Engineer: The target is a DUF2147 domain-containing protein from an unclassified Flavobacterium: MMKLILFFIFFTTTIFAQSIEGKWKTIDTKTQTELSIIEIYKKNNQYYGKLIKILNVLSSHADCEKCSMKIKNNSLIGKDVIVKMVKDDKQYKGKLIDPFSDKSYNCTINIITNSSLEINAYSILPIFGRTQNWIKHSE

The starting design is a 69-residue minibinder: PSLDELYDQFLDPGSDEDRIRAGRRILKRAQELLAEVEGNPGKQKEKEYYQFLIRLMQIFLSFEEQHDN

Modelled complex:
């Protein structure tokens, strides 16, 4: 019966090329606190990531008059903190930018699952770098 | 040192290490100040400001402490 053969074809046809594009939560490893949302996007065949949100703060409440106004919350939103990432086999390679100092670090990104990334940033060699896991942000 | 003095060190540091040290001090001081106001409903604006500082320094340190090996 030819109809049973069509059923098996449906199970073999999809190979997903996973992408690092999307919104990702950054996590503080010491406290397990969700810190920020980074949006990774593609531009000119390279990948970039911009800081789009600082988590667990109320924007209207940071206007305390007796508090210092030297550090502004809006100075970071929209800055690219991941730049010029290029896919090289199973890994992405490029730069991480500290949005406070504009200091640049070498950066690799690995897809761990469909909802988690491993980010390694280093100055000289990857083995001396430090790693974070970023978690997919739905919404 | 006061938060204002720590802000000056953070914004205009003598070195990258001085900025990181200032960031760690701001984080610790903001946590201490948050604890002092936590149970006081008259201090809601200060509480939210200290929470903002804590988050901001955690973001900063997540960039710098990973690259300072």

Where do they meet?

Analyst: The binder's third helix lies across target strands and loops, covering hydrophobic residues such as Leu35, Ile54, Val81, Leu96 and Phe100. Its first helix reaches target Lys70 and Ile71, and its second reaches Ser101 and Lys103. Every structure and binding outcome here is computed, not measured.

Engineer: The starting design is the incumbent. Its Asp68, in the tail after the third helix, has no lasting target contact. Does Asp68 to Pro strengthen predicted binding?

Analyst: No, predicted binding gets much weaker, and the mutant has no reliable placement. Proline restricts the backbone, which may not suit this version of the tail, but the contacts offer no explanation.

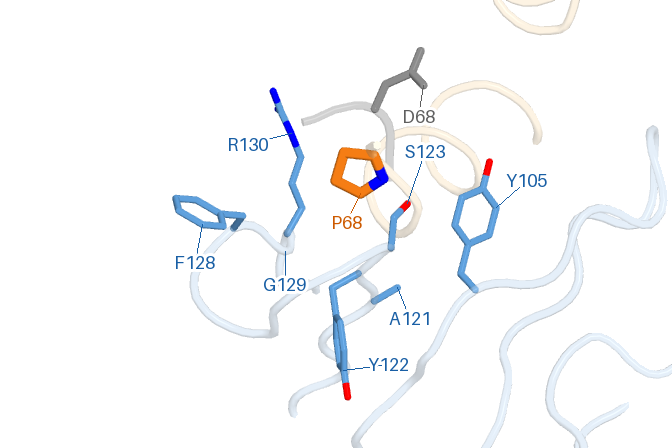
Asp68 to Pro, overlaid on the incumbent's pose near target Tyr105, Tyr122 and Arg130, with the old side chain gray, the new one orange and target residues blue. These views use one predicted model apiece and draw its polar contacts as dashes; a bond that most other predictions lack is treated as absent in the text.

Engineer: Binder Arg55, in the third helix, rests against target Leu35, Ile54 and Val57 and hydrogen-bonds to the Leu55 backbone. I'm tempted to drop Arg55 to Tyr. Would that mean missing a better binder?

Analyst: No, drop it; predicted binding declines sharply, and the pose becomes uncertain. Arginine combines a flexible, greasy stem with a hydrogen-donating tip, and a rigid ring probably cannot do both jobs here.

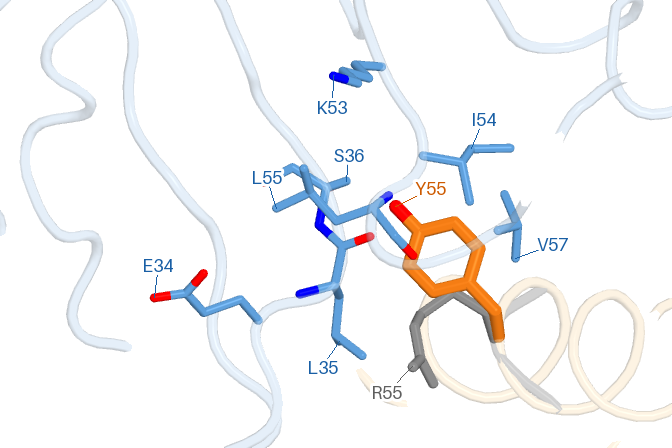
Arg55 to Tyr, overlaid on the incumbent's pose beside target Leu35, Ile54, Leu55 and Val57.

Engineer: Further along that helix, Phe63 sits against target Val81, Leu96, Ile97, Asp98 and Pro99. True or false: Phe63 to Arg would cost predicted binding.

Analyst: True, much of it is lost, and no dependable complex emerges. Despite Asp98, this patch is mostly hydrophobic, so burying a charge there is likely costly.

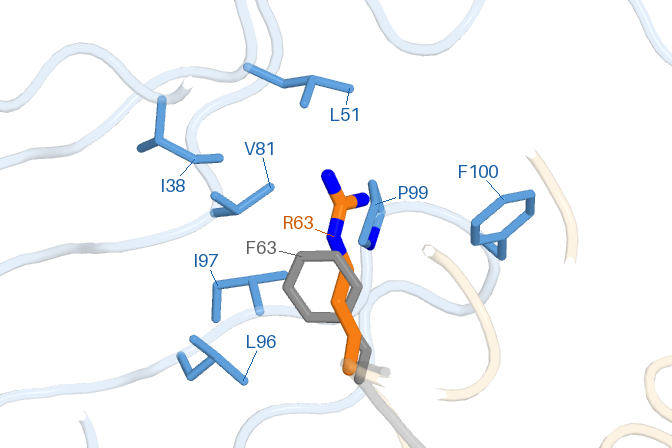
Phe63 to Arg, overlaid on the incumbent's pose among target Val81, Leu96, Ile97 and Pro99.

Engineer: Leu56, also in the third helix, contacts target Ile71, Leu76 and Phe100. Does Leu56 to Met strengthen modelled binding?

Analyst: No, modelled binding is far weaker, with no trustworthy pose. Both residues are hydrophobic, so leucine's branched shape may matter, though the size of the loss is unexplained.

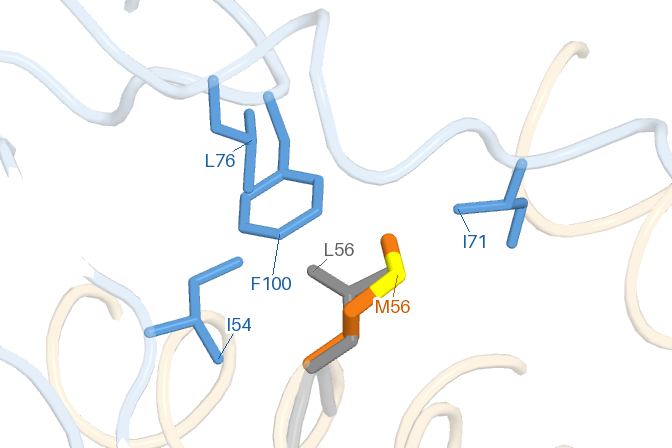
Leu56 to Met, overlaid on the incumbent's pose near target Ile71, Leu76 and Phe100.

Engineer: One mutant combines Arg19 to Ile, Phe63 to Thr and Glu65 to Tyr. Arg19, in the second helix, touches target Ser101, and Phe63 covers that hydrophobic patch. Glu65 forms a salt bridge with target Lys30 and a backbone hydrogen bond to Arg130. Would dropping this mutant mean missing a better binder?

Analyst: No, drop it; expected binding falls steeply, and its placement is unresolved. Losing the ring or the salt bridge could each hurt, but no single mutation can be blamed.

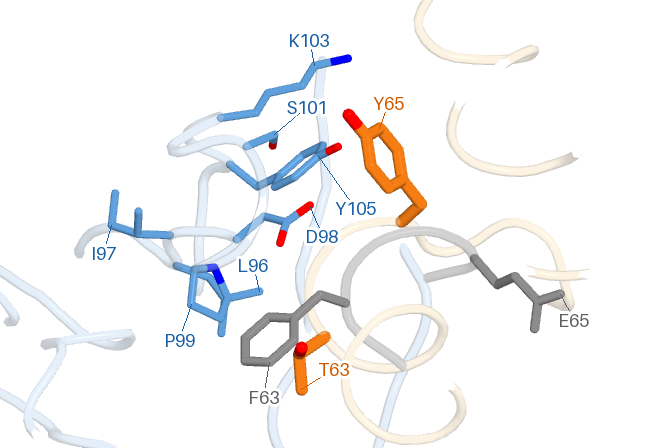
Phe63 to Thr and Glu65 to Tyr, overlaid on the incumbent's pose near target Leu96, Asp98, Pro99 and Tyr105.

Engineer: Gln66, at the end of the third helix, leans on target Arg130. True or false: Gln66 to Tyr would cost predicted binding.

Analyst: False; it gains predicted binding and becomes the incumbent. Tyr66 keeps Arg130, adds target Leu96, Tyr105, Ala121 and Gln132, and hydrogen-bonds to Gln132. The ring probably covers nonpolar surface that glutamine leaves open, outweighing losses such as binder Glu65's salt bridge.

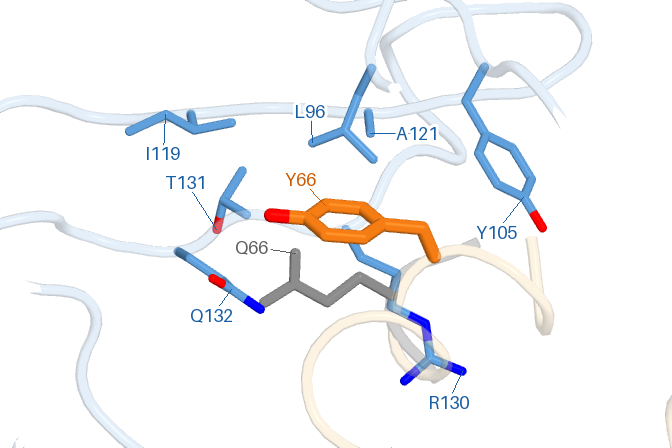
Gln66 to Tyr among target Leu96, Tyr105, Ala121, Arg130 and Gln132.

Engineer: Take Lys47 to Arg, Leu56 to Glu and Tyr66 to Asn together. Lys47, in the third helix, has no persistent target partner, Leu56 now meets target Leu76 and Phe100, and Tyr66 has the contacts just described. Do these strengthen predicted binding?

Analyst: No, predicted binding gets much weaker, and the pose is unreliable. Putting a charged residue and a small polar one against hydrophobic surfaces is a plausible cause, but the effects cannot be separated.

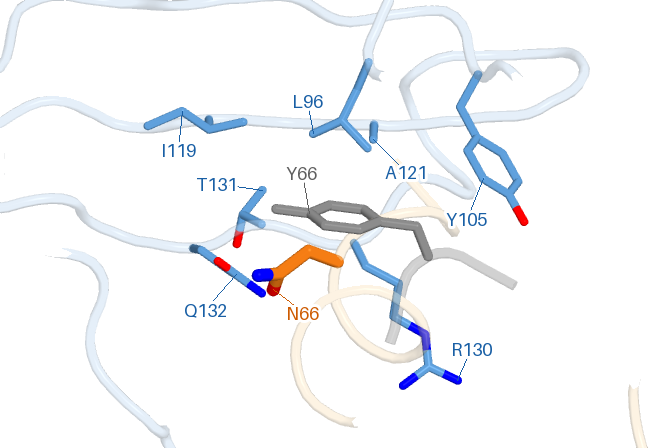
Tyr66 to Asn, overlaid on the incumbent's pose near target Leu96, Tyr105, Ala121 and Gln132.

Engineer: His67, in the tail, only grazes target Lys103 and Tyr105. If I drop His67 to Arg, do I miss a better binder?

Analyst: No, it is predicted to bind about the same, so the incumbent stays. Arg67 brings its positive charge near Lys103, but this peripheral position may be exposed enough for water to soften the repulsion.

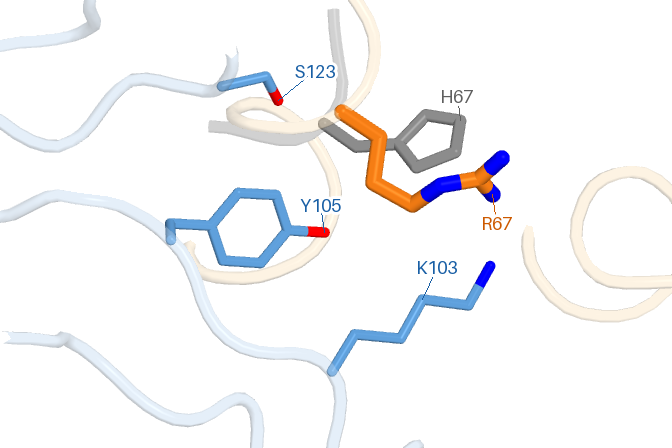
His67 to Arg beside target Lys103 and Tyr105.

Engineer: Ser62, in the third helix, hydrogen-bonds through its backbone to target Gln132. True or false: Ser62 to Thr would cost modelled binding.

Analyst: False; modelled binding is retained without a clear gain, so the mutation is not kept. Thr62 just brushes target Leu35 and Gln132. Elsewhere, binder Asp8 loses its salt bridge with target Lys70 while binder Tyr49 gains a hydrogen bond to it, so the changes may cancel.

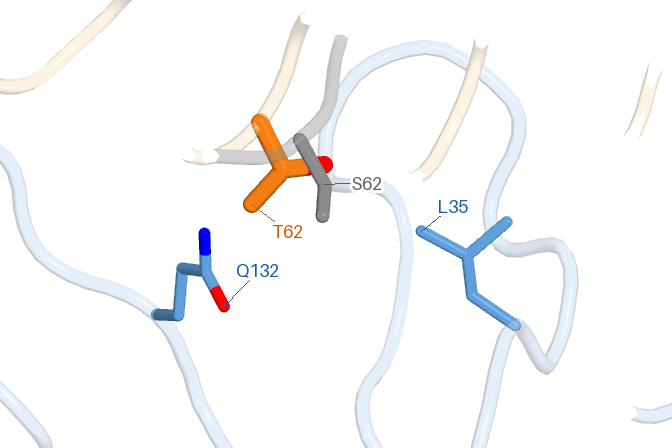
Ser62 to Thr beside target Leu35 and Gln132.

Engineer: Now combine Phe60 to Ala, His67 to Arg and Asp68 to Pro. Phe60, in the third helix, contacts target Phe100. His67 skims target Lys103 and Tyr105, and Asp68 skims Arg130. Does this strengthen predicted binding?

Analyst: Yes, greatly, and this mutant becomes the incumbent. Ala60 still meets Phe100, Arg67 makes only light contact, and Pro68 settles against target Tyr105, Tyr122 and Ser123. Binder Asp4 also gains contact with target Ser68 and Met69.

Proline often sits well against aromatic rings, yet it hurts the prediction for the starting design, and Arg67 alone changes little. Their value seems to depend on context, perhaps Tyr66 or the room Ala60 leaves, so the credit goes to the combination.

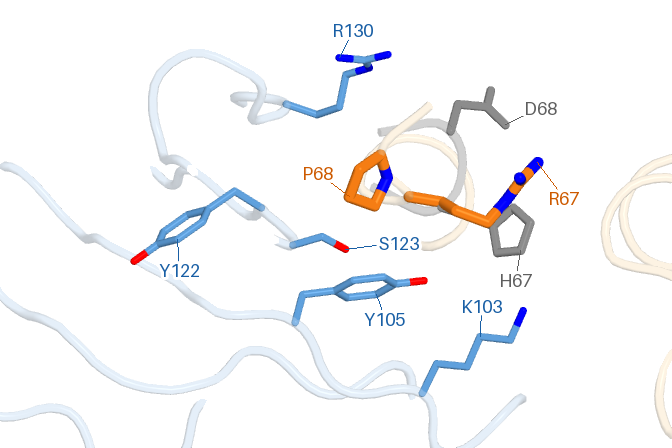
Asp68 to Pro and His67 to Arg near target Lys103, Tyr105, Tyr122, Ser123 and Arg130.

Engineer: With Pro68 against target Tyr105, Tyr122 and Ser123, I'm tempted to drop Pro68 to Val. Would I miss a better binder?

Analyst: No, drop it; predicted binding declines. Val68 leaves those partners and hardly reaches target Arg130. The sizes are similar, which suggests that proline's backbone constraint holds the tail in place in this design.

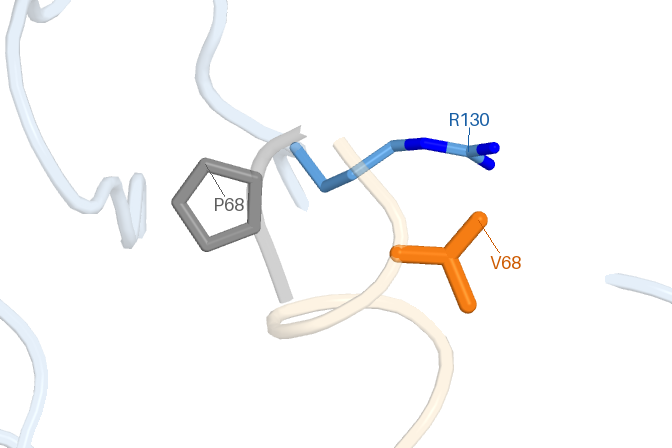
Pro68 to Val near target Arg130, with the old binder overlaid on the new pose.

Engineer: Leu56's steady partner is now target Phe100. True or false: Leu56 to Thr would cost expected binding.

Analyst: True, expected binding drops. Thr56 still touches Phe100, but binder Asp4 loses its hydrogen bonds to the backbone of target Met69 and Lys70. Threonine is smaller, more polar and less suited to helices. Given the methionine result, both shape and hydrophobicity probably count.

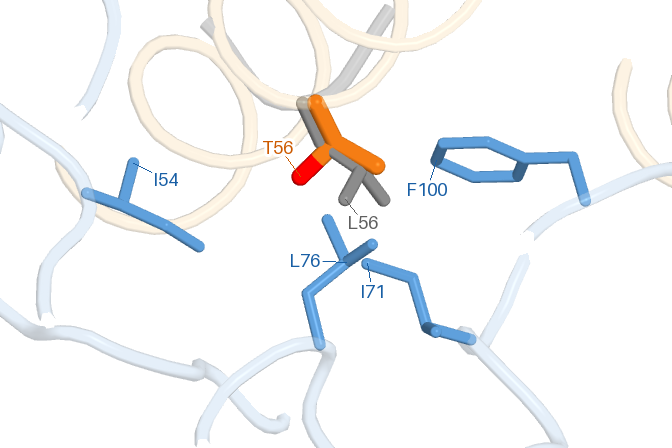
Leu56 to Thr near target Ile54, Ile71, Leu76 and Phe100.

Engineer: Back in the second helix, Arg19 lies against target Ser101. Does Arg19 to Gln strengthen predicted binding?

Analyst: No, predicted binding gets far weaker. Gln19 only grazes target Phe100 and Ser101, and binder Pro68 loses target Tyr122. Arginine's reach may help, but these small contact changes don't account for so large a loss.

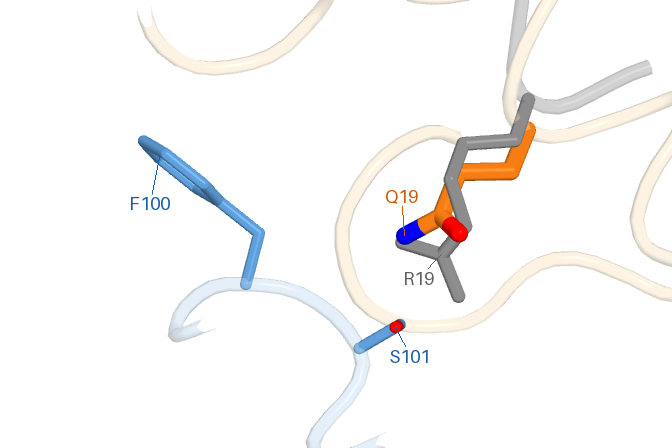
Arg19 to Gln beside target Phe100 and Ser101.

Engineer: Phe63 currently touches target Val81, Leu96, Asp98 and Pro99. Would dropping Phe63 to Ile mean missing a better binder?

Analyst: No, drop it; modelled binding declines heavily. Ile63 keeps Asp98 and Pro99 but loses Val81 and Leu96. Hydrophobicity alone seems insufficient, and the patch probably needs the ring's reach and breadth.

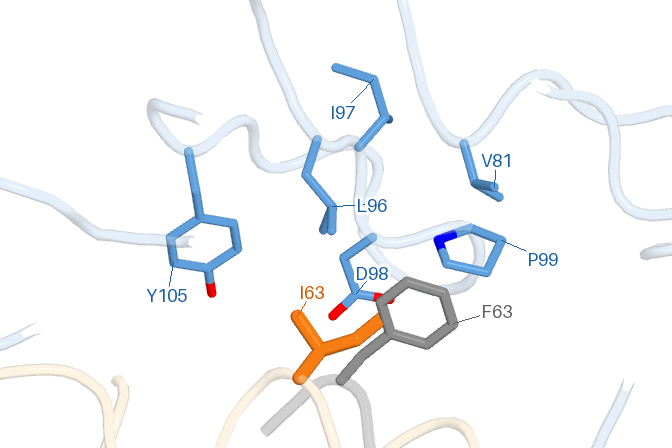
Phe63 to Ile among target Val81, Leu96, Asp98 and Pro99.

Engineer: Tyr66 now contacts target Leu96, Ile119, Ala121 and Gln132, with hydrogen bonds to Gln132 and Trp134. True or false: Tyr66 to Leu would cost predicted binding.

Analyst: False; it gains predicted binding and takes over as incumbent. Leu66 fits against target Leu96, Ala121, Thr131 and Gln132. Binder Ser62 adds a hydrogen bond to Gln132, and binder Pro68 reaches Ala121. Nonpolar fit appears to matter more here than tyrosine's hydrogen bonds.

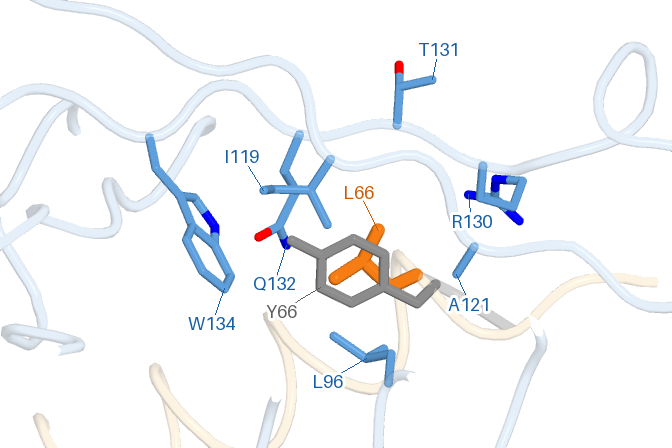
Tyr66 to Leu among target Leu96, Ala121, Thr131, Gln132 and Trp134.

Engineer: Pro68 now nestles against target Tyr105, Ala121, Tyr122 and Ser123. Does Pro68 to Met strengthen expected binding?

Analyst: No, expected binding is much weaker. Met68 gives up those contacts for a backbone hydrogen bond to target Arg130. As with valine, a hydrophobic side chain apparently cannot replace proline's ring.

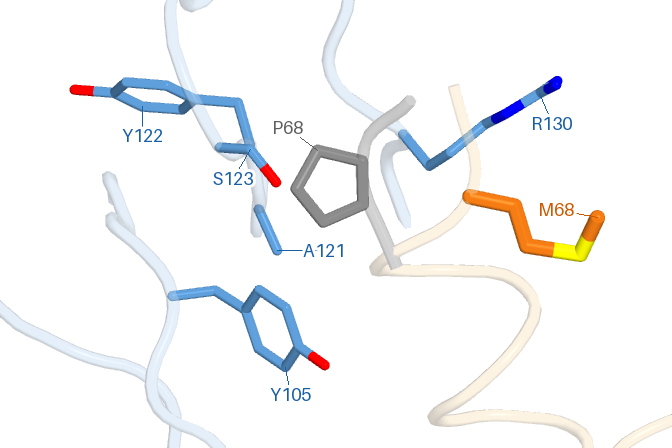
Pro68 to Met near target Tyr105, Ala121, Tyr122, Ser123 and Arg130.

Engineer: Glu64, in the third helix, sits near the like charge of target Asp98. If I drop Glu64 to Ala, do I miss a better binder?

Analyst: No, predicted binding is about the same, and the incumbent stands. Ala64 removes the charge and scarcely touches Asp98, while binder Asp4 loses hydrogen bonds to the target backbone. The repulsion may be mild, or its relief offset.

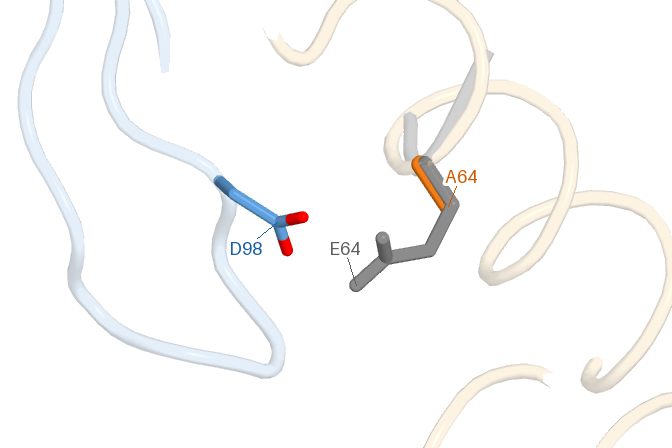
Glu64 to Ala beside target Asp98.

Engineer: Which design comes out best overall?

Analyst: The one carrying Phe60 to Ala, Gln66 to Leu, His67 to Arg and Asp68 to Pro. It has a confidently modelled interface and is predicted to bind far better than the start: PSLDELYDQFLDPGSDEDRIRAGRRILKRAQELLAEVEGNPGKQKEKEYYQFLIRLMQIALSFEELRPN

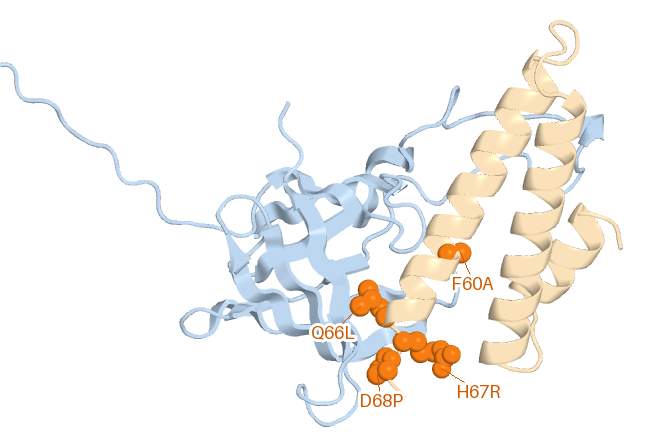
The final complex, with the target pale blue, the binder pale orange and side chains that differ from the start as orange spheres.

Engineer: What does this target want from a binder?

Analyst: The predictions favor a helix with well-fitted hydrophobic side chains. Binder position 63 suits phenylalanine against target Val81 and Pro99, position 56 suits leucine against Phe100, and position 66 suits leucine against Leu96 and Ala121. Binder Tyr49, Phe52 and Ile59 extend the interface, though no mutant probes them.

They also favor arginine at binder position 55, hydrogen-bonding to the target backbone, and at 19, beside target Ser101. Proline is preferred at 68, against target Tyr105 and Tyr122, with the caveat that its benefit appears only alongside Ala60, Arg67 and tyrosine or leucine at 66.

The changes tried at binder positions 62, 64 and 67 make little predicted difference alone. Avoid a charge or a smaller side chain at 63, a polar residue at 56, tyrosine at 55 and glutamine at 19. Even swapping one hydrophobic residue for another at 56, 63 or 68 costs predicted binding.